# Side-chain choices in a minibinder against a Rhodococcus transcriptional regulator

The target was a bacterial transcriptional regulator family protein from Rhodococcus.

Target sequence: MSLYRDSADRVVAPLLRELHLVTGHVVHLGILDGKDVLYLEKVGGAAAPHLRTRVGTRIPARSSTIGKALLTAAPRPGVSFGTCVTGFGCIGARVGSLGGAEVGLSVSGPMDRLKFDQRHAAPVRMAAAAIAHYFDLTGAAGPRT

Starting minibinder sequence: SIEKFKEKLVEAIKNSPKDDDSAAFEVMLEHVSEFPGNIELLIKGFRELFELYIKVISEKKAQ

In silico complex, binder last:
Amino acid sequence: MSLYRDSADRVVAPLLRELHLVTGHVVHLGILDGKDVLYLEKVGGAAAPHLRTRVGTRIPARSSTIGKALLTAAPRPGVSFGTCVTGFGCIGARVGSLGGAEVGLSVSGPMDRLKFDQRHAAPVRMAAAAIAHYFDLTGAAGPRT
Amino acid sequence: SIEKFKEKLVEAIKNSPKDDDSAAFEVMLEHVSEFPGNIELLIKGFRELFELYIKVISEKKAQ
């Protein structure tokens, strides 16, 4: 039995759902796997139907907002900004190394409602920090254990 | 209870300089620390604190 799957269903996915409900934006969680980001969770896809990301698929880390947050030292550590599709912005944040896997999350939404500044990044950073802190406190297994 | 964290969050936001969410982060992490074994309360509290944060930050910026 995977302890990560228990934590993912009981804690991580509900926290991502709350992030979606509060922001109105699509939420992704993924891990760095080689040169790719592997998507593990997606919440609120109905808010942006033309974002065709799917759980279980991969995207090159260099071309993903999650990947940029995981691979490079952004001017603000662990936060990245990017354009997902025309008119949509993405804000990504590093969650941390959970059981040896580098985990990140992001929100994606229309750029008239999702600006690239500290105010709009803060909910993403808070969710990332809360997830990381929960795993630190409980010793819960990461996604690759 | 969640109400004490709500009061702390509002005070943290009010007392913080513009564009500084460090104190709000600390309140959120304190909440997580108090309820690691009670998942339903953790999730409920996270939602309520998150909604409150967005509301108060929006009101503060509008002033």

Nothing here was measured at the bench: all structures and effects on binding were computed predictions.

## 1. E51M

E51M was predicted to be harmful. Glu51, in the binder's third helix, had only grazed target Val22, and with methionine there the complex could not be modelled reliably. So faint a contact did not explain the result. The starting design remained the parent sequence.

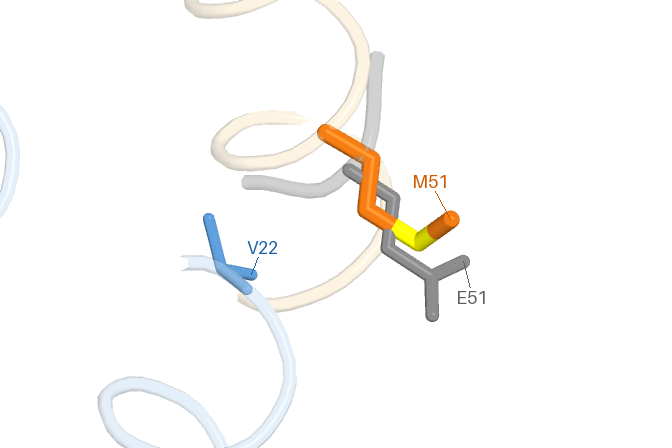
E51M beside target Val22, with the old side chain in gray, the new one in orange and the target in blue. Each close-up shows one of several predicted models, with close polar atoms joined by dashes; the description keeps to bonds found in a majority of the models.

## 2. F50L

The prediction for F50L was that it would be very helpful. In binder helix 3, Phe50 had rested against a nonpolar patch formed by target Leu19, Val22, Pro123 and Met126, and leucine reached the same residues. In binder helix 2, Met28 gained contact with target Ala130, and Leu29 gained a backbone hydrogen bond to target His133.

The aromatic ring may have been too bulky for this patch, so that a smaller hydrophobic side chain let both helices settle closer. F50L became part of the parent sequence.

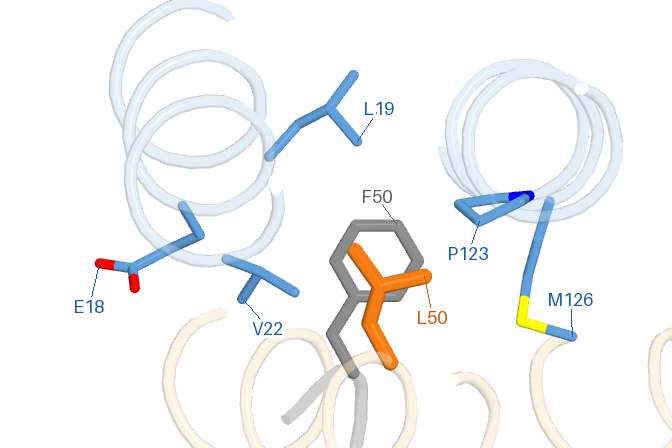
F50L among target Glu18, Leu19, Val22, Pro123 and Met126.

## 3. P36A

P36A, in the loop between binder helices 2 and 3, was predicted to be helpful. Proline had brushed target Tyr134 and Thr138, and alanine did the same while also lightly meeting target Leu137. These contacts explained little, although removing proline's backbone constraint may have eased the turn between the helices. The mutation was carried forward.

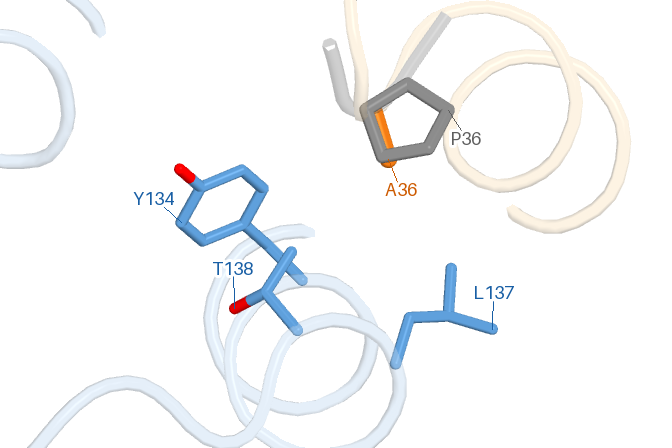
P36A near target Tyr134, Leu137 and Thr138.

## 4. D19E+I43E+F46H

Together, D19E+I43E+F46H were predicted to be very harmful. Binder loop residue 19 kept its backbone hydrogen bond to target Gln118. In helix 3, binder Ile43 had lain against target Pro14 and Glu18; glutamate kept the proline contact but brought a negative charge close to Glu18. Binder Phe46 had spanned target Leu15, Glu18, Ala127 and Ala130, whereas histidine reached only Leu15. Binder Met28 and Leu50 also lost touch with target Ala130 and Leu19, respectively.

Charge repulsion and poorer hydrophobic packing were both plausible causes, but this variant could not separate them. None of the mutations was kept.

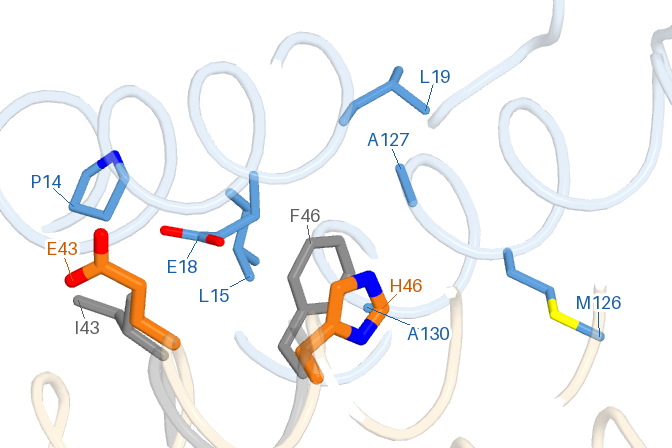
F46H and I43E with target residues including Pro14, Leu15, Glu18, Ala127 and Ala130.

## 5. D20L+F25L+Y53V

The variant D20L+F25L+Y53V came out as strongly harmful in the prediction. In the parent sequence, loop residue Asp20 had skimmed target Gln118. Binder Phe25 in helix 2 had covered target Arg125, Met126 and Ala129, and binder Tyr53 in helix 3 had met target Ala122 and Met126.

No trustworthy bound arrangement emerged, so the new contacts were unknown. Shrinking both side chains around target Met126 may have loosened the fit, or losing aspartate may have disturbed the binder's loop. The parent sequence stayed as it was.

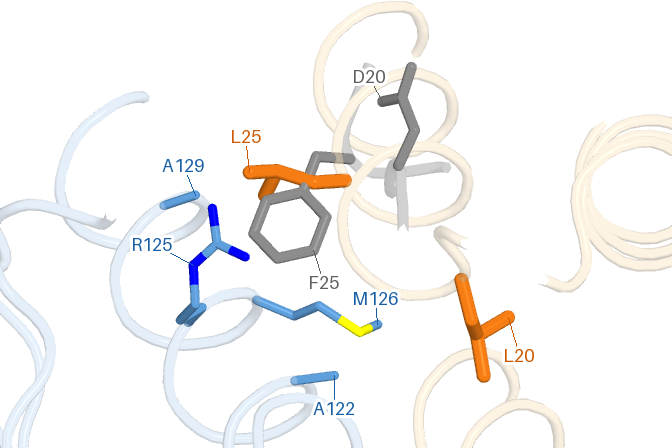
F25L and D20L, shown with target Ala122, Arg125, Met126 and Ala129.

## 6. F25I+L42I+Y53I

F25I+L42I+Y53I was predicted to be a helpful combination. Binder Ile25 still lay against target Arg125 and Met126, though no longer Ala129. Binder Ile42, in helix 3, retained the contact with target Tyr134, and binder Ile53 those with target Ala122 and Met126. Elsewhere, binder Ile43, Ile54 and Ile57 gained contact with target Leu15, Arg119 and Gln118, respectively. Binder Ile39 left target Arg10, and binder Ser58 lost its hydrogen bond to target Arg119.

The pattern suggested that helix 3 had reseated, although no single mutation could be credited. It also showed that aromatic rings at positions 25 and 53 were dispensable in this combination, so ring loss alone was an unlikely explanation for variant 5. All three isoleucines entered the parent sequence.

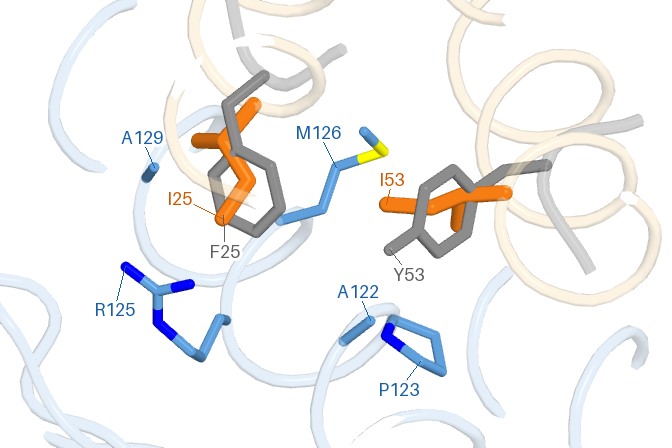
F25I and Y53I facing target Ala122, Pro123, Arg125, Met126 and Ala129.

## 7. F46W

Enlarging the ring with F46W was predicted to be very harmful. Tryptophan preserved binder Phe46's contacts with target Leu15, Glu18, Ala127 and Ala130, reached target Met126, and formed a hydrogen bond to the backbone of target Leu15. Binder Ile43, however, lost its contact with that leucine.

The larger indole may have crowded a site that phenylalanine already filled well. Added contacts were thus no guarantee of a better design, and Phe46 was retained.

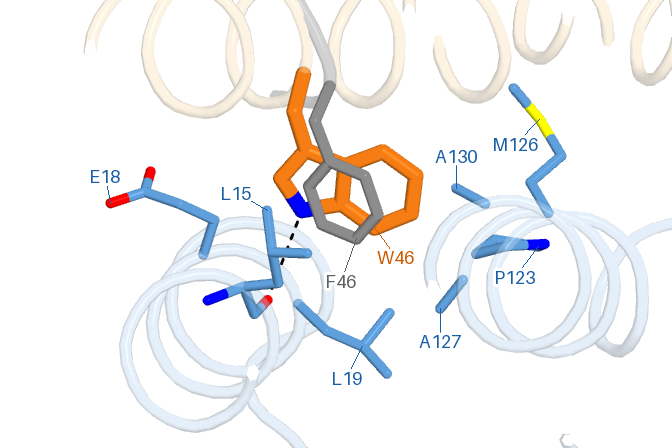
F46W among target residues including Leu15, Glu18, Met126, Ala127 and Ala130.

## 8. V32S

For V32S, the predicted effect was severely harmful. From binder helix 2, Val32 had nestled against target Ala130, His133 and Tyr134, while serine made only a glancing contact with His133. Binder Leu29 lost its contact with target Ala129 and its backbone hydrogen bond to target His133, and binder Ile43 parted from target Leu15. New contacts from binder Asp19, Asp21 and Met28 did not compensate.

A small polar side chain was probably a poor cover for this largely nonpolar surface. Valine stayed.

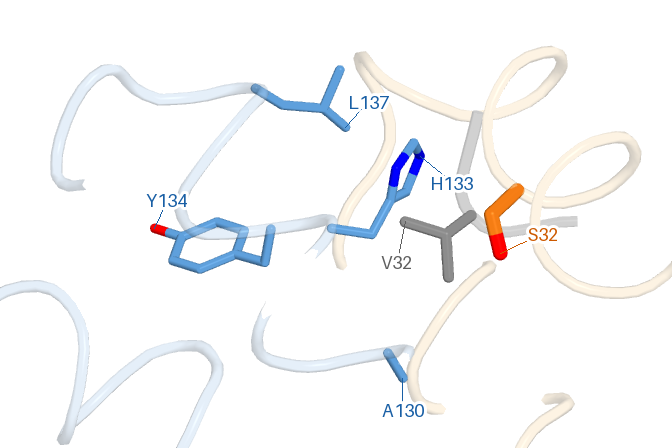
V32S opposite target Ala130, His133, Tyr134 and Leu137.

## 9. D19H

The loop mutation D19H was predicted to be harmful. Binder Asp19 had been in marginal contact with target Gln118, and histidine made a backbone hydrogen bond to it. Binder Asp21 gained packing against target Arg125, but binder Leu29 lost its backbone hydrogen bond to target His133. These mixed changes gave no clear reason for the outcome, and the mutation was dropped.

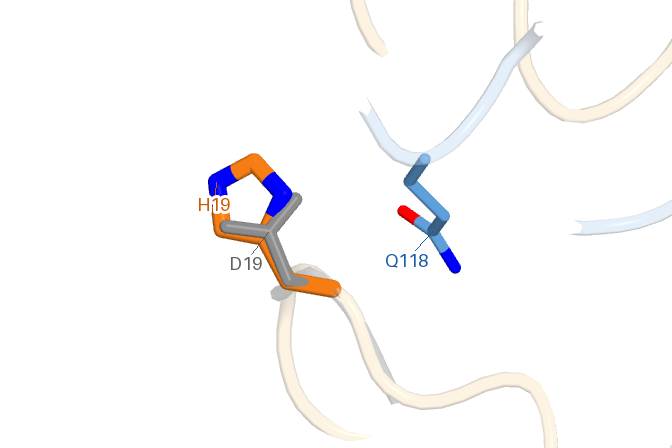
D19H next to target Gln118.

## 10. K61M

K61M was predicted to be harmless, leaving the design about level with the parent sequence. Near the end of binder helix 3, Lys61 had formed a salt bridge with target Asp117. Methionine instead leaned on target Arg119, which binder Ile54 no longer contacted.

Salt bridges at the edge of an interface often contribute little because water competes for both charges, which may be why this one was expendable. With no gain, the parent sequence kept lysine.

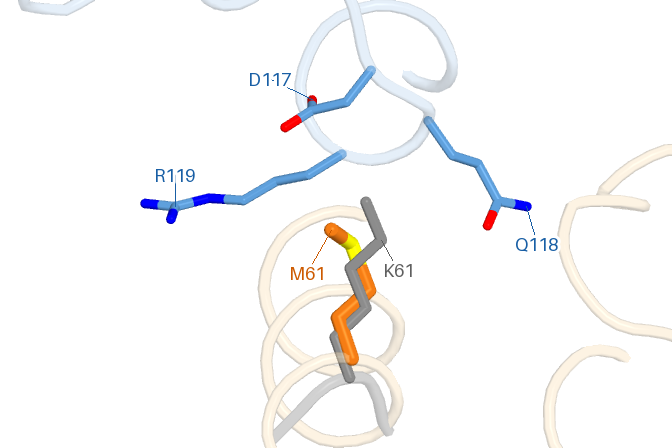
K61M alongside target Asp117, Gln118 and Arg119.

## 11. I25W

With I25W came a strongly harmful prediction. Tryptophan met target Arg125 and Met126, just as binder Ile25 had. Binder Asp21 gained interactions with target Gln118, as did binder Phe46 with target Met126. Farther along helix 2, however, binder Leu29 lost both its packing and its backbone hydrogen bond to target His133, and binder Val32 separated from target Tyr134.

The bulky ring may have acted as a wedge, tilting the far end of the helix away. Ile25 remained in place.

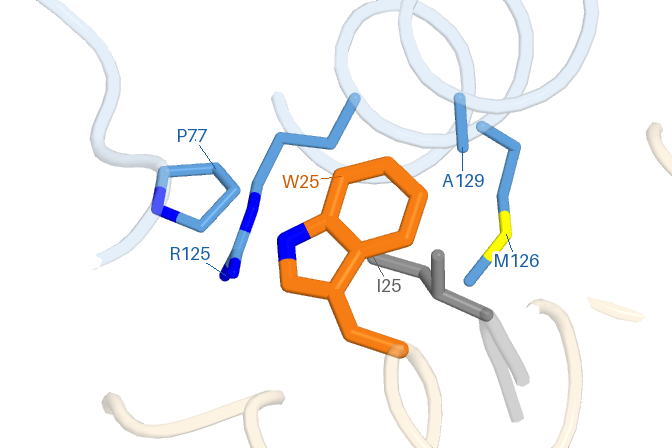
I25W with target Pro77, Arg125, Met126 and Ala129.

## 12. S33E

S33E, in binder helix 2, was predicted to be neutral. Glutamate maintained serine's hydrogen bond to target His133, and its longer side chain also lay along target His133 and Leu137. Meanwhile, binder Leu29 lost its backbone hydrogen bond to that histidine. The gains and the loss may have offset each other, and the mutation was not adopted.

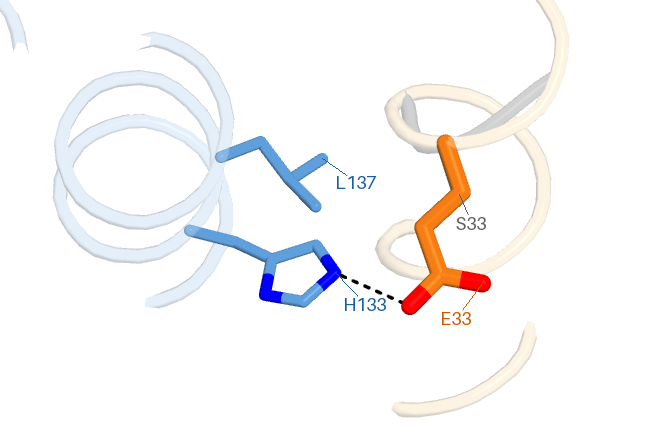
S33E beside target His133 and Leu137.

## 13. L50R

Introducing a charge with L50R was predicted to be very harmful. Binder Leu50 had occupied the patch formed by target Leu19, Val22, Pro123 and Met126, and the arginine variant could not be placed on the target with confidence. Burying a long, charged side chain among nonpolar residues would probably cost both space and hydration. Leucine was kept.

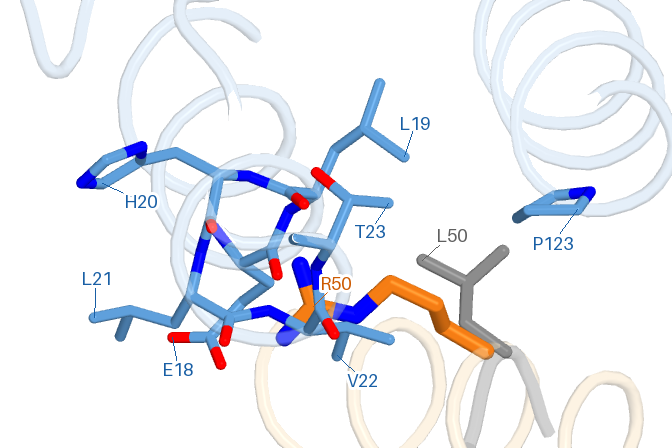
L50R overlaid on the parent's pose, with target residues including Glu18, Leu19, Val22 and Pro123.

## 14. I57V

The conservative mutation I57V appeared harmless in the prediction. Like isoleucine, valine at this position in binder helix 3 rested against target Gln118 and Arg119. The extra carbon of isoleucine seemed to add little, but removing it brought no advantage, so the parent sequence was unchanged.

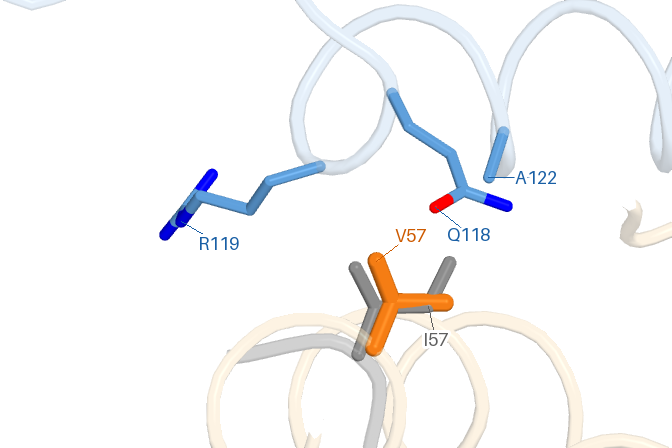
I57V near target Gln118, Arg119 and Ala122.

## 15. L50R+E51A+I53R

L50R+E51A+I53R, all in binder helix 3, was predicted to be severely harmful. Binder Leu50 had filled the patch around target Val22, binder Glu51 had also contacted that valine, and binder Ile53 had covered target Ala122 and Met126. The variant gave no dependable model of the complex.

Because L50R alone had been very harmful, it could have accounted for this result, leaving the effects of the other two mutations unresolved. The combination was discarded.

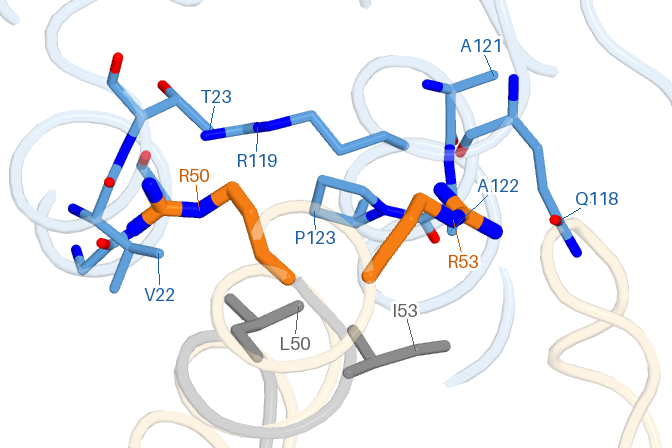
L50R and I53R overlaid on the parent's pose, with target residues including Leu19, Val22, Arg119, Ala122 and Pro123.

## 16. M28R

M28R had a large harmful effect in the prediction. In binder helix 2, Met28 had sat against target Met126 and Ala130; with arginine, the binder's placement was too uncertain to interpret. Both side chains are long and flexible, but arginine ends in a charged group that these nonpolar neighbours probably could not accommodate. Methionine was retained.

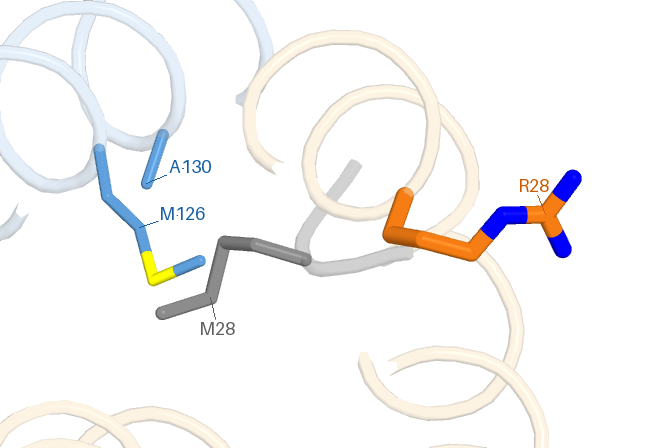
M28R overlaid on the parent's pose, beside target Met126 and Ala130.

## 17. L50A

Trimming the side chain with L50A was predicted to be harmless. Alanine kept contact with target Val22 but gave up leucine's contacts with target Leu19, Pro123 and Met126. Binder Phe46 picked up target Leu19 and Met126 while leaving Ala130, and binder Ile39 regained target Arg10.

The neighbouring ring apparently covered part of the vacated surface. Together with F50L and L50R, this suggested that avoiding bulk and charge at position 50 mattered more than filling the site. The parent sequence kept leucine.

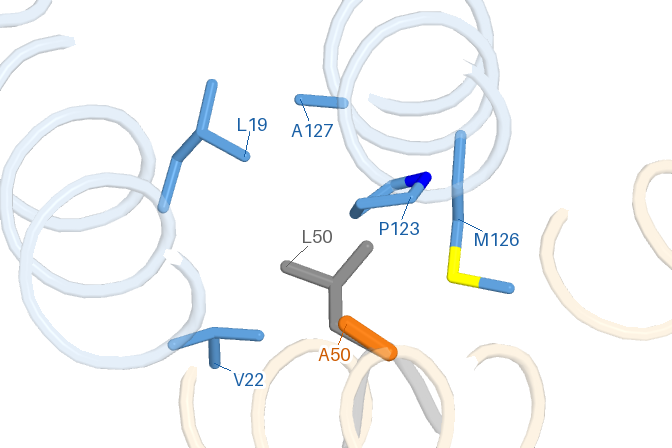
L50A among target Leu19, Val22, Pro123, Met126 and Ala127.

## The final design and what the target favored

The best design carried F25I+P36A+L42I+F50L+Y53I. It was predicted to be far better than the start, and its interface was modelled with confidence.

Final minibinder sequence: SIEKFKEKLVEAIKNSPKDDDSAAIEVMLEHVSEFAGNIELIIKGFRELLELIIKVISEKKAQ

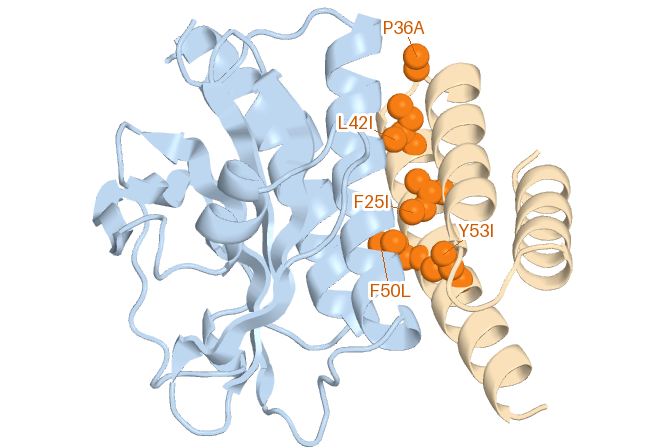
The whole final complex, with the target in pale blue, the binder in pale orange and side chains that differ from the start as orange spheres.

The predictions favored a closely fitted hydrophobic face on binder helices 2 and 3. On helix 2, they preferred Met28 against target Met126 and Ala130, and Val32 against target Ala130, His133 and Tyr134. On helix 3, they preferred Phe46 between target Leu15 and Ala127, with leucine or alanine at binder position 50 beside target Val22. Isoleucines at binder positions 25, 42 and 53 were favored as a set, and alanine was preferred to proline at loop position 36.

Polar contacts bordered this face. Binder Asp21, Arg47 and Lys61 formed modelled salt bridges with target Arg125, Glu18 and Asp117, respectively, though only the last was probed and it appeared dispensable. Binder positions 33, 57 and 61 tolerated the mutations tried, whereas Asp19 and Glu51 were better left alone despite their modest contacts.

Above all, the predictions argued against oversized rings in the binder (tryptophan at 25 or 46, phenylalanine at 50), arginine at 28 or 50, and a small polar residue at 32. An acidic side chain facing target Glu18 also looked unfavorable, although it was tried only alongside other mutations.